The target is a bacterial DUF2769 domain-containing protein.

Target sequence: MNQTTDVKVPFTRPNAKKCICWKCPVQADSECIEKNAEKMGEVMTTNFFEPDIIPGLYCSSGVAFCKDIDTSRPCICPECPVFIEYGLEKCHPTHHYCKNGRAICPF

Starting minibinder sequence: QPRRYSRAQRRLIRTALHILWFVFMELRDALAARGLSGSPSAIPREERERIARRVIREFAPELSEEEFEELFREVRRLLERVLAQ

Modelled complex:
Amino acid sequence: MNQTTDVKVPFTRPNAKKCICWKCPVQADSECIEKNAEKMGEVMTTNFFEPDIIPGLYCSSGVAFCKDIDTSRPCICPECPVFIEYGLEKCHPTHHYCKNGRAICPF
Amino acid sequence: QPRRYSRAQRRLIRTALHILWFVFMELRDALAARGLSGSPSAIPREERERIARRVIREFAPELSEEEFEELFREVRRLLERVLAQ
């Protein structure tokens, strides 16, 4: 029963606003973006707060919906205000949340 | 298919989609303030566009007028497409 005590990134409007995933080179060539727009429309009548439909804040929401990303490109997560503010360098993973999943911070 | 978006166009679309999420949040707030429920399409188009412009300015206040209008056109395009569903 391993309860991580504190540090994880809440999926909130302020954190999403600080997020820089929208300019990430890893995401730049994905053609899946149009499918994201369609998926968002499908969810909007129930809950606009579905984390995996927004193309961002993957350190909070986990693995990206769009799988056609290029992880050979430079990851900018360590430069992100959210990464810095939440001290994610002390957590796992420390990069490529869009591929590796959300940040998990042990005791 | 043979035609793919350029890297610049994909970046624009990604930015617009990120902004669109905030636009939907504002539209949901606007519905609630009016005691309405249902689709954001119940908000008049002119008001939806005013909201979209405000969100873009809050998100990216540094954009030139040209960059702003380009982004707004893309946000509007995506918004219209999503609401048509």

All structures and binding effects described here come from computer predictions, not from experiments.

## Step 1: R77D

What happens when the binder's R77, which forms a salt bridge from helix 3 to the target's E34, takes the opposite charge through R77D?

Predicted binding is about the same, so the starting design remains the current lead. D77 makes no lasting target contact, and the binder's R81 also loses its bridge to E34. These charge pairs seem to contribute little.

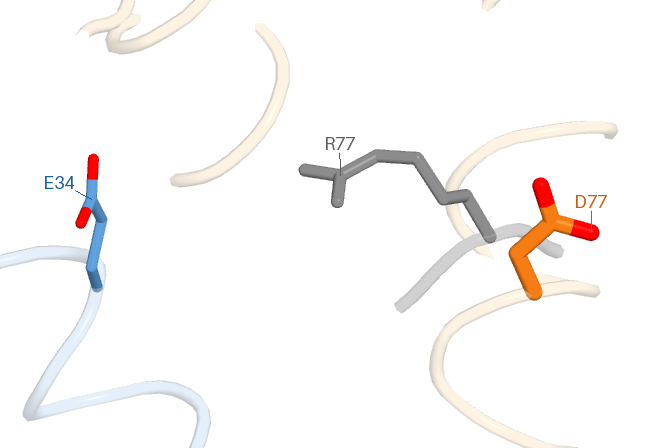
R77D beside the target's E34, with the old side chain in gray, the new one in orange and target residues in blue. Throughout, dashed lines are the polar contacts of just the one model drawn; the discussion ignores those that don't recur across predictions.

## Step 2: W21F and F24Y

How do W21F and F24Y affect helix 1, where the binder's W21 rests against the target's F11, R13, M40, F49 and I54, and its F24 against M44?

Predicted binding hardly changes, and neither mutation is kept. F21 settles against the target's M44, F49, I53 and I54, while Y24 stays on M44. This largely hydrophobic patch appears able to accommodate different aromatic rings.

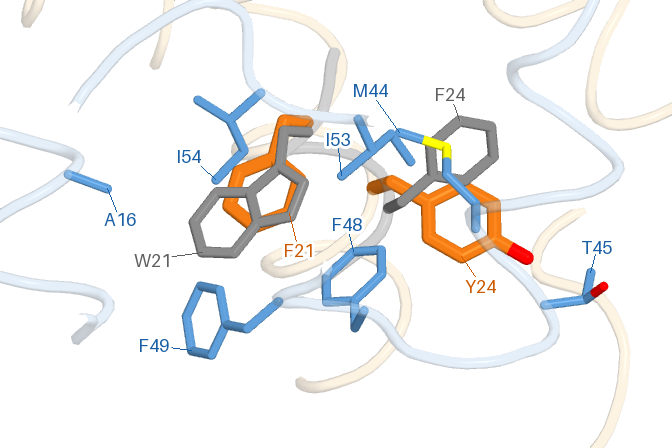
W21F and F24Y, with target residues including M44, F49, I53 and I54.

## Step 3: F24H and E58M

What comes of pairing F24H, at the binder's contact with the target's M44, with E58M, at a helix 2 residue that only grazes the target's K17?

Predicted binding is weaker, and the pair is dropped. The binder cannot be placed reliably, so its new contacts are unknown. Polar histidine may suit methionine poorly, or the lost negative charge near the lysine may matter.

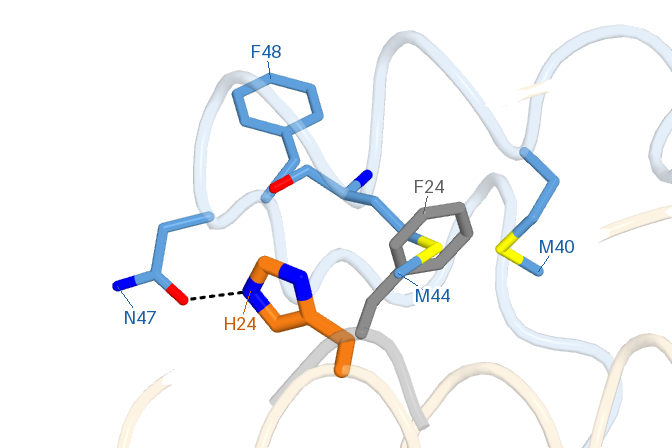
F24H, with the target's M40, M44, N47 and F48.

## Step 4: F24L

What does F24L do to the binder's contact with the target's M44?

It leaves predicted binding much as it was, and the current lead stands. L24 touches the target's M40 as well as M44. Since leucine can stand in for phenylalanine, this position probably depends more on nonpolar surface than on a ring.

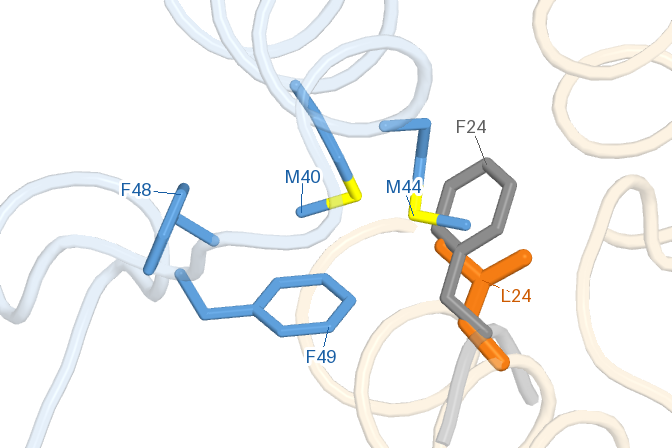
L24 in place of F24, near the target's M40, M44, F48 and F49.

## Step 5: R7K

The binder's R7, in helix 1, lies against the target's A28, pairs with its D29 and sits near its positively charged R73. What does R7K change?

Predicted binding is similar, and the mutation is set aside. K7 touches the target's D29 without a salt bridge and remains close to R73. The bridge may be worth little with a like charge nearby.

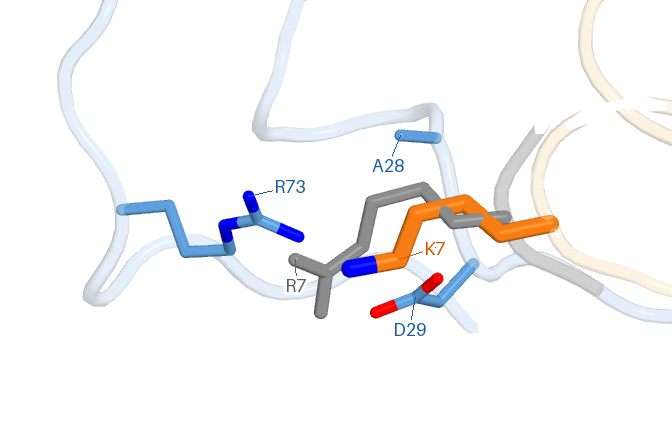
R7K, with the target's A28, D29 and R73.

## Step 6: R77A

How does the design respond when R77A trims away the binder side chain that pairs with the target's E34?

There is no real change in predicted binding, so the current lead is retained. A77 has no stable contact, and the binder's R81 again lets go of E34. With both aspartate and alanine tolerated, an arginine here looks dispensable.

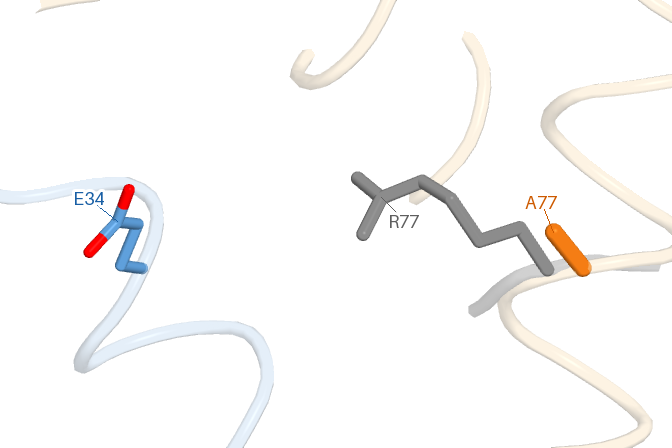
R77A near the target's E34.

## Step 7: H18L and L83Y

The binder's H18 hydrogen-bonds to the backbone of the target's A16 and touches its C19 and W22, while L83 in helix 3 has no regular partner. What follows from H18L with L83Y?

Predicted binding stays about level, and neither mutation is adopted. L18 only brushes the target's A16, W22, I54 and P55, while the binder's Y83 and L20 reach M44. Gains may offset losses, or the histidine's hydrogen bond may simply add little.

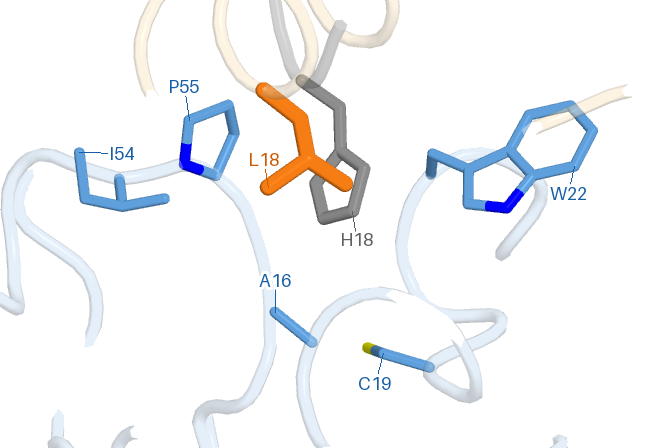
H18L, with the target's A16, C19, W22, I54 and P55.

## Step 8: P2I and F59M

What is the effect of P2I, in a binder loop with no lasting target contact, together with F59M, where helix 2 leans on the target's W22?

Predicted binding is stronger, and this design becomes the current lead. I2 remains unengaged, while M59 lies against the target's K17. The binder's R10 gains a salt bridge to the target's E34, and its R14 a hydrogen bond to the backbone of A28, though some packing is lost. Flexible methionine may let the helices settle better, but the two mutations cannot be credited separately.

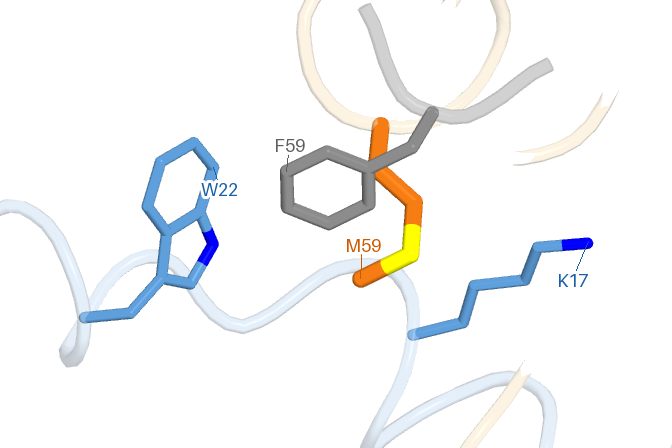
F59M, with the target's K17 and W22.

## Step 9: R11E and F22S

The binder's R11 has no consistent partner, and its F22 covers the target's A16 and K17. How does the current lead take R11E and F22S?

Weaker binding is predicted, and both are discarded. E11 finds no partner either, S22 scarcely reaches the target's K17, and the binder shifts position. Losing a broad nonpolar ring is a plausible cause, although the charge reversal could also contribute.

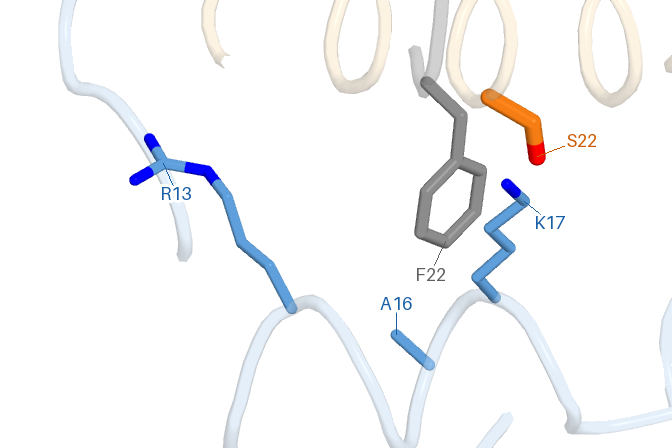
F22S, with the target's R13, A16 and K17.

## Step 10: H18V

What does H18V do at the point where the binder's histidine now rests on the target's W22?

This mutation makes predicted binding stronger and is carried forward. V18 keeps the W22 contact, but the binder moves: its L17 gains the target's E38, its L20 trades M40 for M44, and its W21 gains R13 while leaving V43 and I53. A compact hydrophobic side chain may let helix 1 seat better. Leucine brought no such gain in step 7, albeit in a different background.

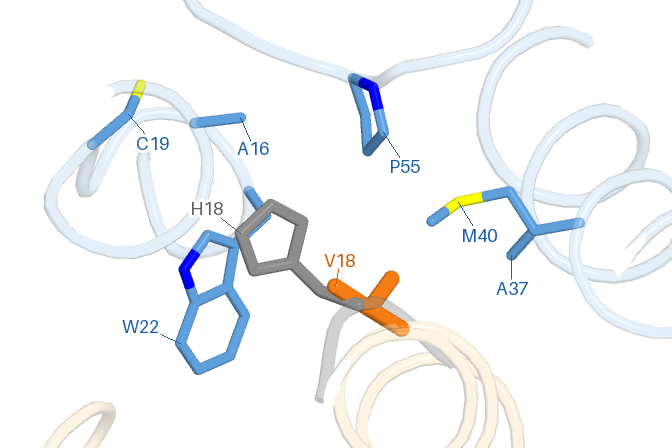
H18V, with target residues including A16, W22, M40 and P55.

## Step 11: R10W and L17W

The binder's R10 now just skims the target's E34, and its L17 lies over A37 and E38. What do R10W and L17W bring?

Predicted binding becomes weaker, so the current lead is unchanged. W10 lies against the target's E34, and W17 spreads over A37, E38, G41 and M44, but the binder's R28 loses a hydrogen bond to the target's N47. Broader contact need not mean a better fit, and either bulky ring could be displacing the helix.

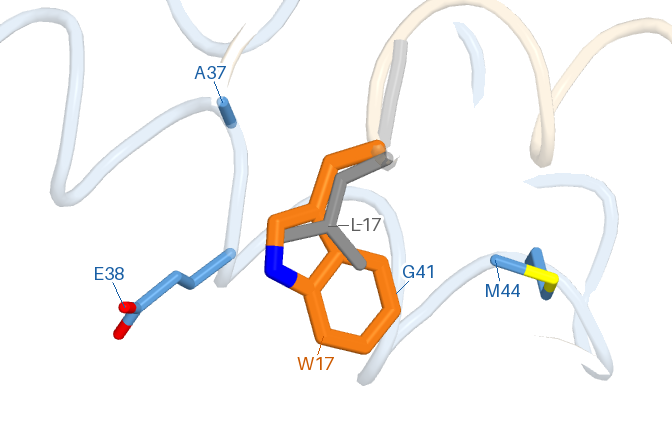
L17W, with the target's A37, E38, G41 and M44.

## Step 12: W21I

How does the design fare with W21I, given that the binder's tryptophan sits among the target's R13, M40, M44 and F49?

Binding is predicted to be weaker, and the tryptophan stays. I21 touches the target's F48 and I54 instead, and the binder's F24, M25 and R28 lose contacts with T45, M44 and N47, respectively. Phenylalanine was tolerated in step 2, which suggests that this site wants a flat aromatic face and that hydrophobicity alone is not enough.

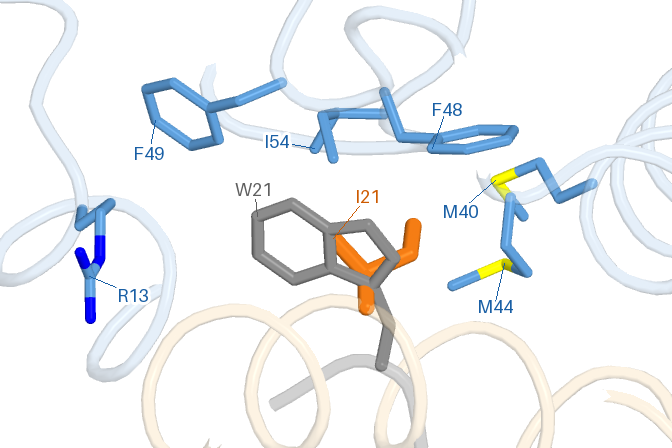
W21I, with the target's R13, M40, M44, F48, F49 and I54.

## Step 13: L17F, V18A and F22I

In helix 1, the binder's L17 meets the target's A37 and E38, V18 meets W22, and F22 meets R13, A16 and K17. What happens with L17F, V18A and F22I together?

Predicted binding is far weaker, and none is kept. F17 loses the target's E38, I22 loses R13, and A18 still touches W22. The binder shifts, and its R14 leaves the target's I33. Reshaping these neighbors at once probably spoils the fit of the helix, though no single mutation can be blamed.

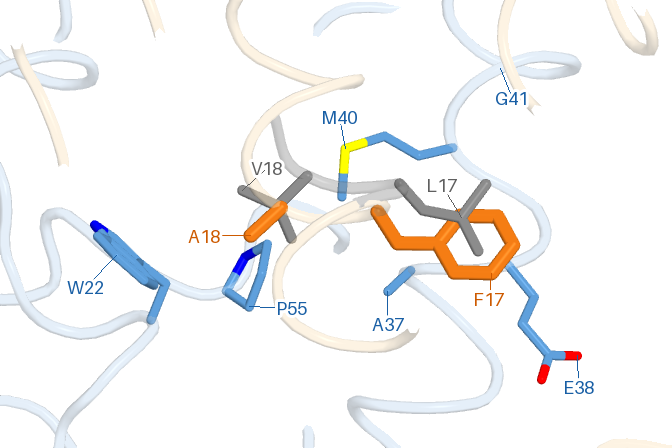
L17F and V18A, with target residues including W22, A37 and E38.

## Step 14: L20W, M25A and M59L

The binder's L20 touches the target's M44, M25 touches R13 and M44, and M59 touches K17 and W22 while its backbone hydrogen-bonds to K23. Where do L20W, M25A and M59L take the design?

The result is much weaker predicted binding, and the set is rejected. W20 and L59 preserve the old contacts, but A25 hardly reaches the target's R13 and N47. The binder's D29 also loses its salt bridge to R13. A gap left by alanine is one possible explanation, and crowding by tryptophan is another.

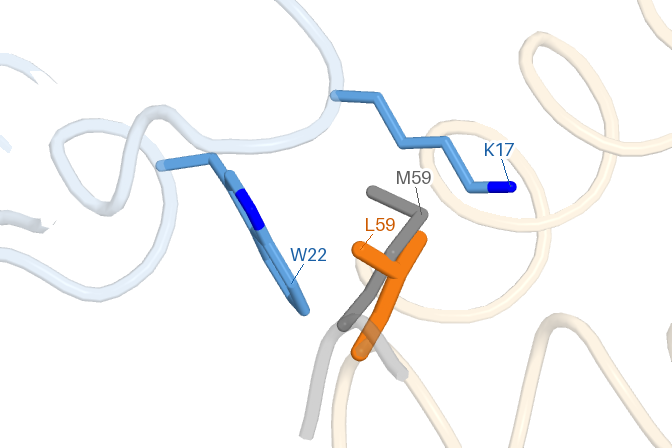
M59L, with the target's K17 and W22.

## Step 15: L17W and M59Y

What if L17W, over the target's A37 and E38, is combined with M59Y, at the binder's contact with the target's K17, W22 and K23?

Predicted binding is far weaker, and the current lead holds. W17 again extends to the target's G41 and M44, and Y59 hydrogen-bonds to the backbone of K17. However, the binder's W21 and D29 both lose the target's R13. Every design with a ring at position 17 has fared worse, hinting at limited room, though each carried other mutations too.

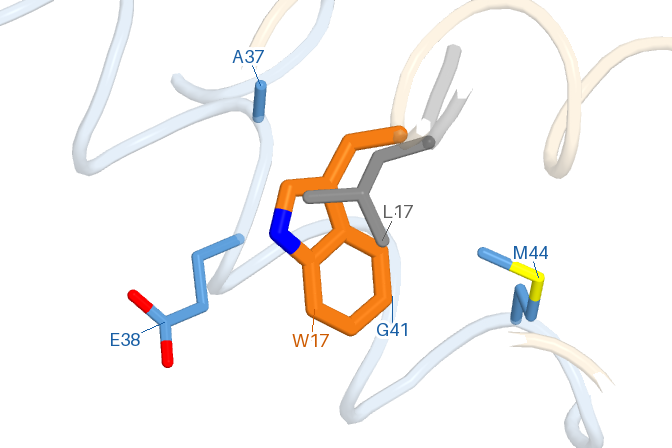
L17W beside the target's A37, E38, G41 and M44.

## Step 16: R7H, R10K and L20M

The binder's R7 pairs with the target's D29, R10 lightly touches E34, and L20 rests on M44. What do R7H, R10K and L20M do?

They give weaker predicted binding and are not retained. H7 and K10 make no lasting contacts, while M20 stays on the target's M44. Less engagement with these acidic residues might matter, but the contacts do not identify a cause.

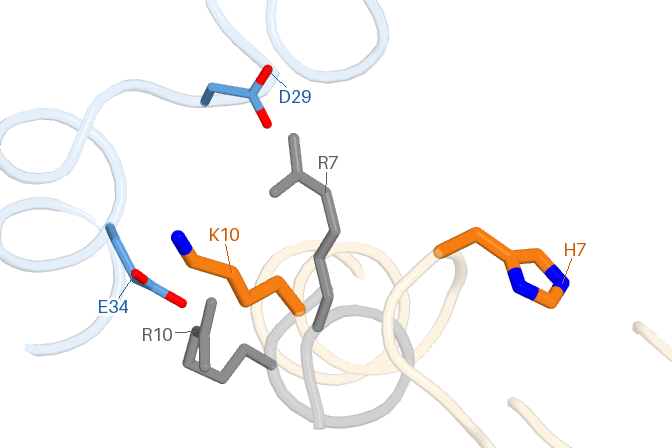
R10K and R7H, with the target's D29 and E34.

## Step 17: T15A

What does T15A mean for the binder's threonine contact with the target's W22?

Predicted binding is essentially unchanged, so T15 stays. A15 still touches the target's W22, and the binder's I19 and A60 join it there. The threonine's hydroxyl appears unnecessary against this ring.

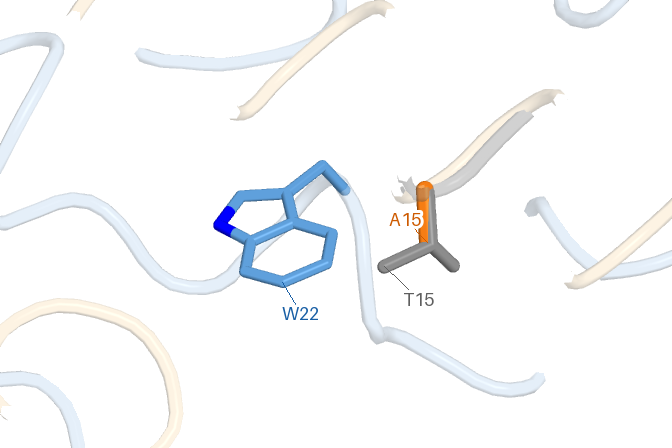
T15A next to the target's W22.

## Step 18: R7N

How does R7N, on its own, affect a design in which the binder's R7 forms a salt bridge with the target's D29?

Predicted binding is neither clearly stronger nor weaker, and the mutation is left out. N7 has no persistent partner. The bridge therefore seems expendable, and its loss alone is unlikely to explain step 16.

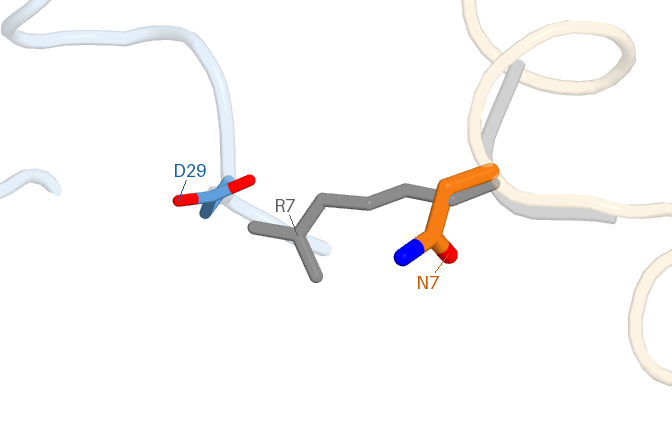
R7N near the target's D29.

## Step 19: R7Q, W21F and A60D

The binder's R7 pairs with the target's D29, W21 sits among R13, M40, M44 and F49, and the loop residue A60 grazes W22 and K23. What results from R7Q, W21F and A60D?

Stronger binding is predicted, and all three enter the current lead. Q7 only brushes the target's D29, F21 nests against M40, F48 and F49, and D60 lies on W22 and forms a salt bridge with K23. The binder's F24 and V82 also gain the target's V43. The new charge pair and the repacked ring are both plausible contributors, but neither is tested alone.

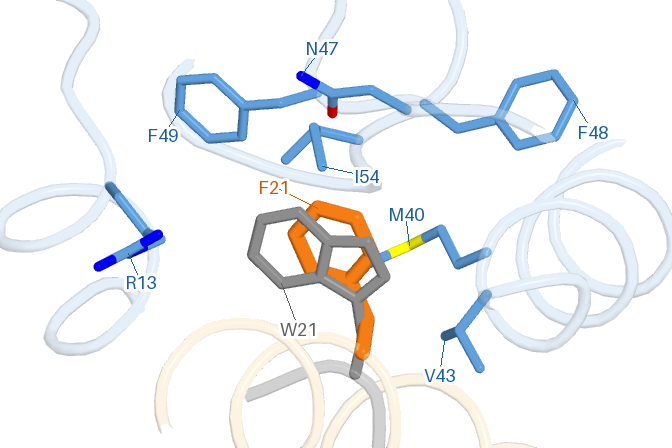
W21F, with target residues including M40, V43, F48 and F49.

## What the target wants

The best design overall carries P2I, R7Q, H18V, W21F, F59M and A60D. Its predicted binding is far stronger than that of the starting design, and its interface is modelled with confidence.

Final sequence: QIRRYSQAQRRLIRTALVILFFVFMELRDALAARGLSGSPSAIPREERERIARRVIREMDPELSEEEFEELFREVRRLLERVLAQ

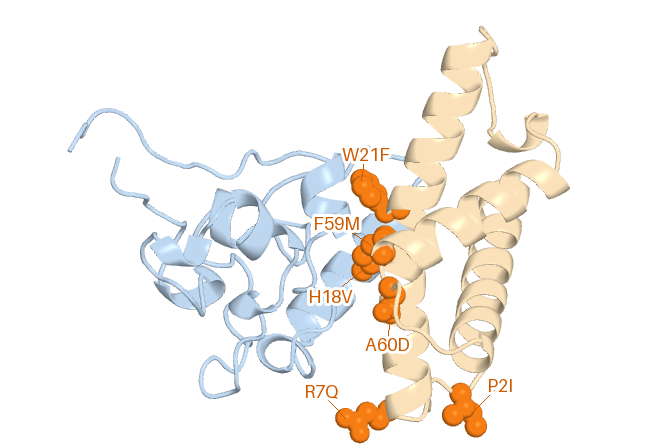
The whole final complex, with the target in pale blue, the binder in pale orange and side chains that differ from the start as orange spheres.

The predictions favor a hydrophobic face on helix 1. The best-supported choices are a compact valine at binder position 18, against the target's W22 and M40, and an aromatic ring at 21, against M40, F48 and F49. Position 24 takes phenylalanine or leucine near the target's M44. With less certainty, the predictions favor keeping the binder's L17, L20, F22 and M25, and using methionine at 59 against the target's K17 and W22.

Polar contacts surround this core. The binder's D29, E26, E58 and D60 meet the target's basic R13, K17 and K23, while its R10 pairs with the target's E34 and its R14 bonds to the backbone of Q27. The salt bridges from binder positions 7 and 77 appear optional.

The predictions disfavor isoleucine at 21. They also caution against bulky rings at 17 or 20, smaller side chains at 22 or 25, and histidine at 24, although these were tried only alongside other mutations.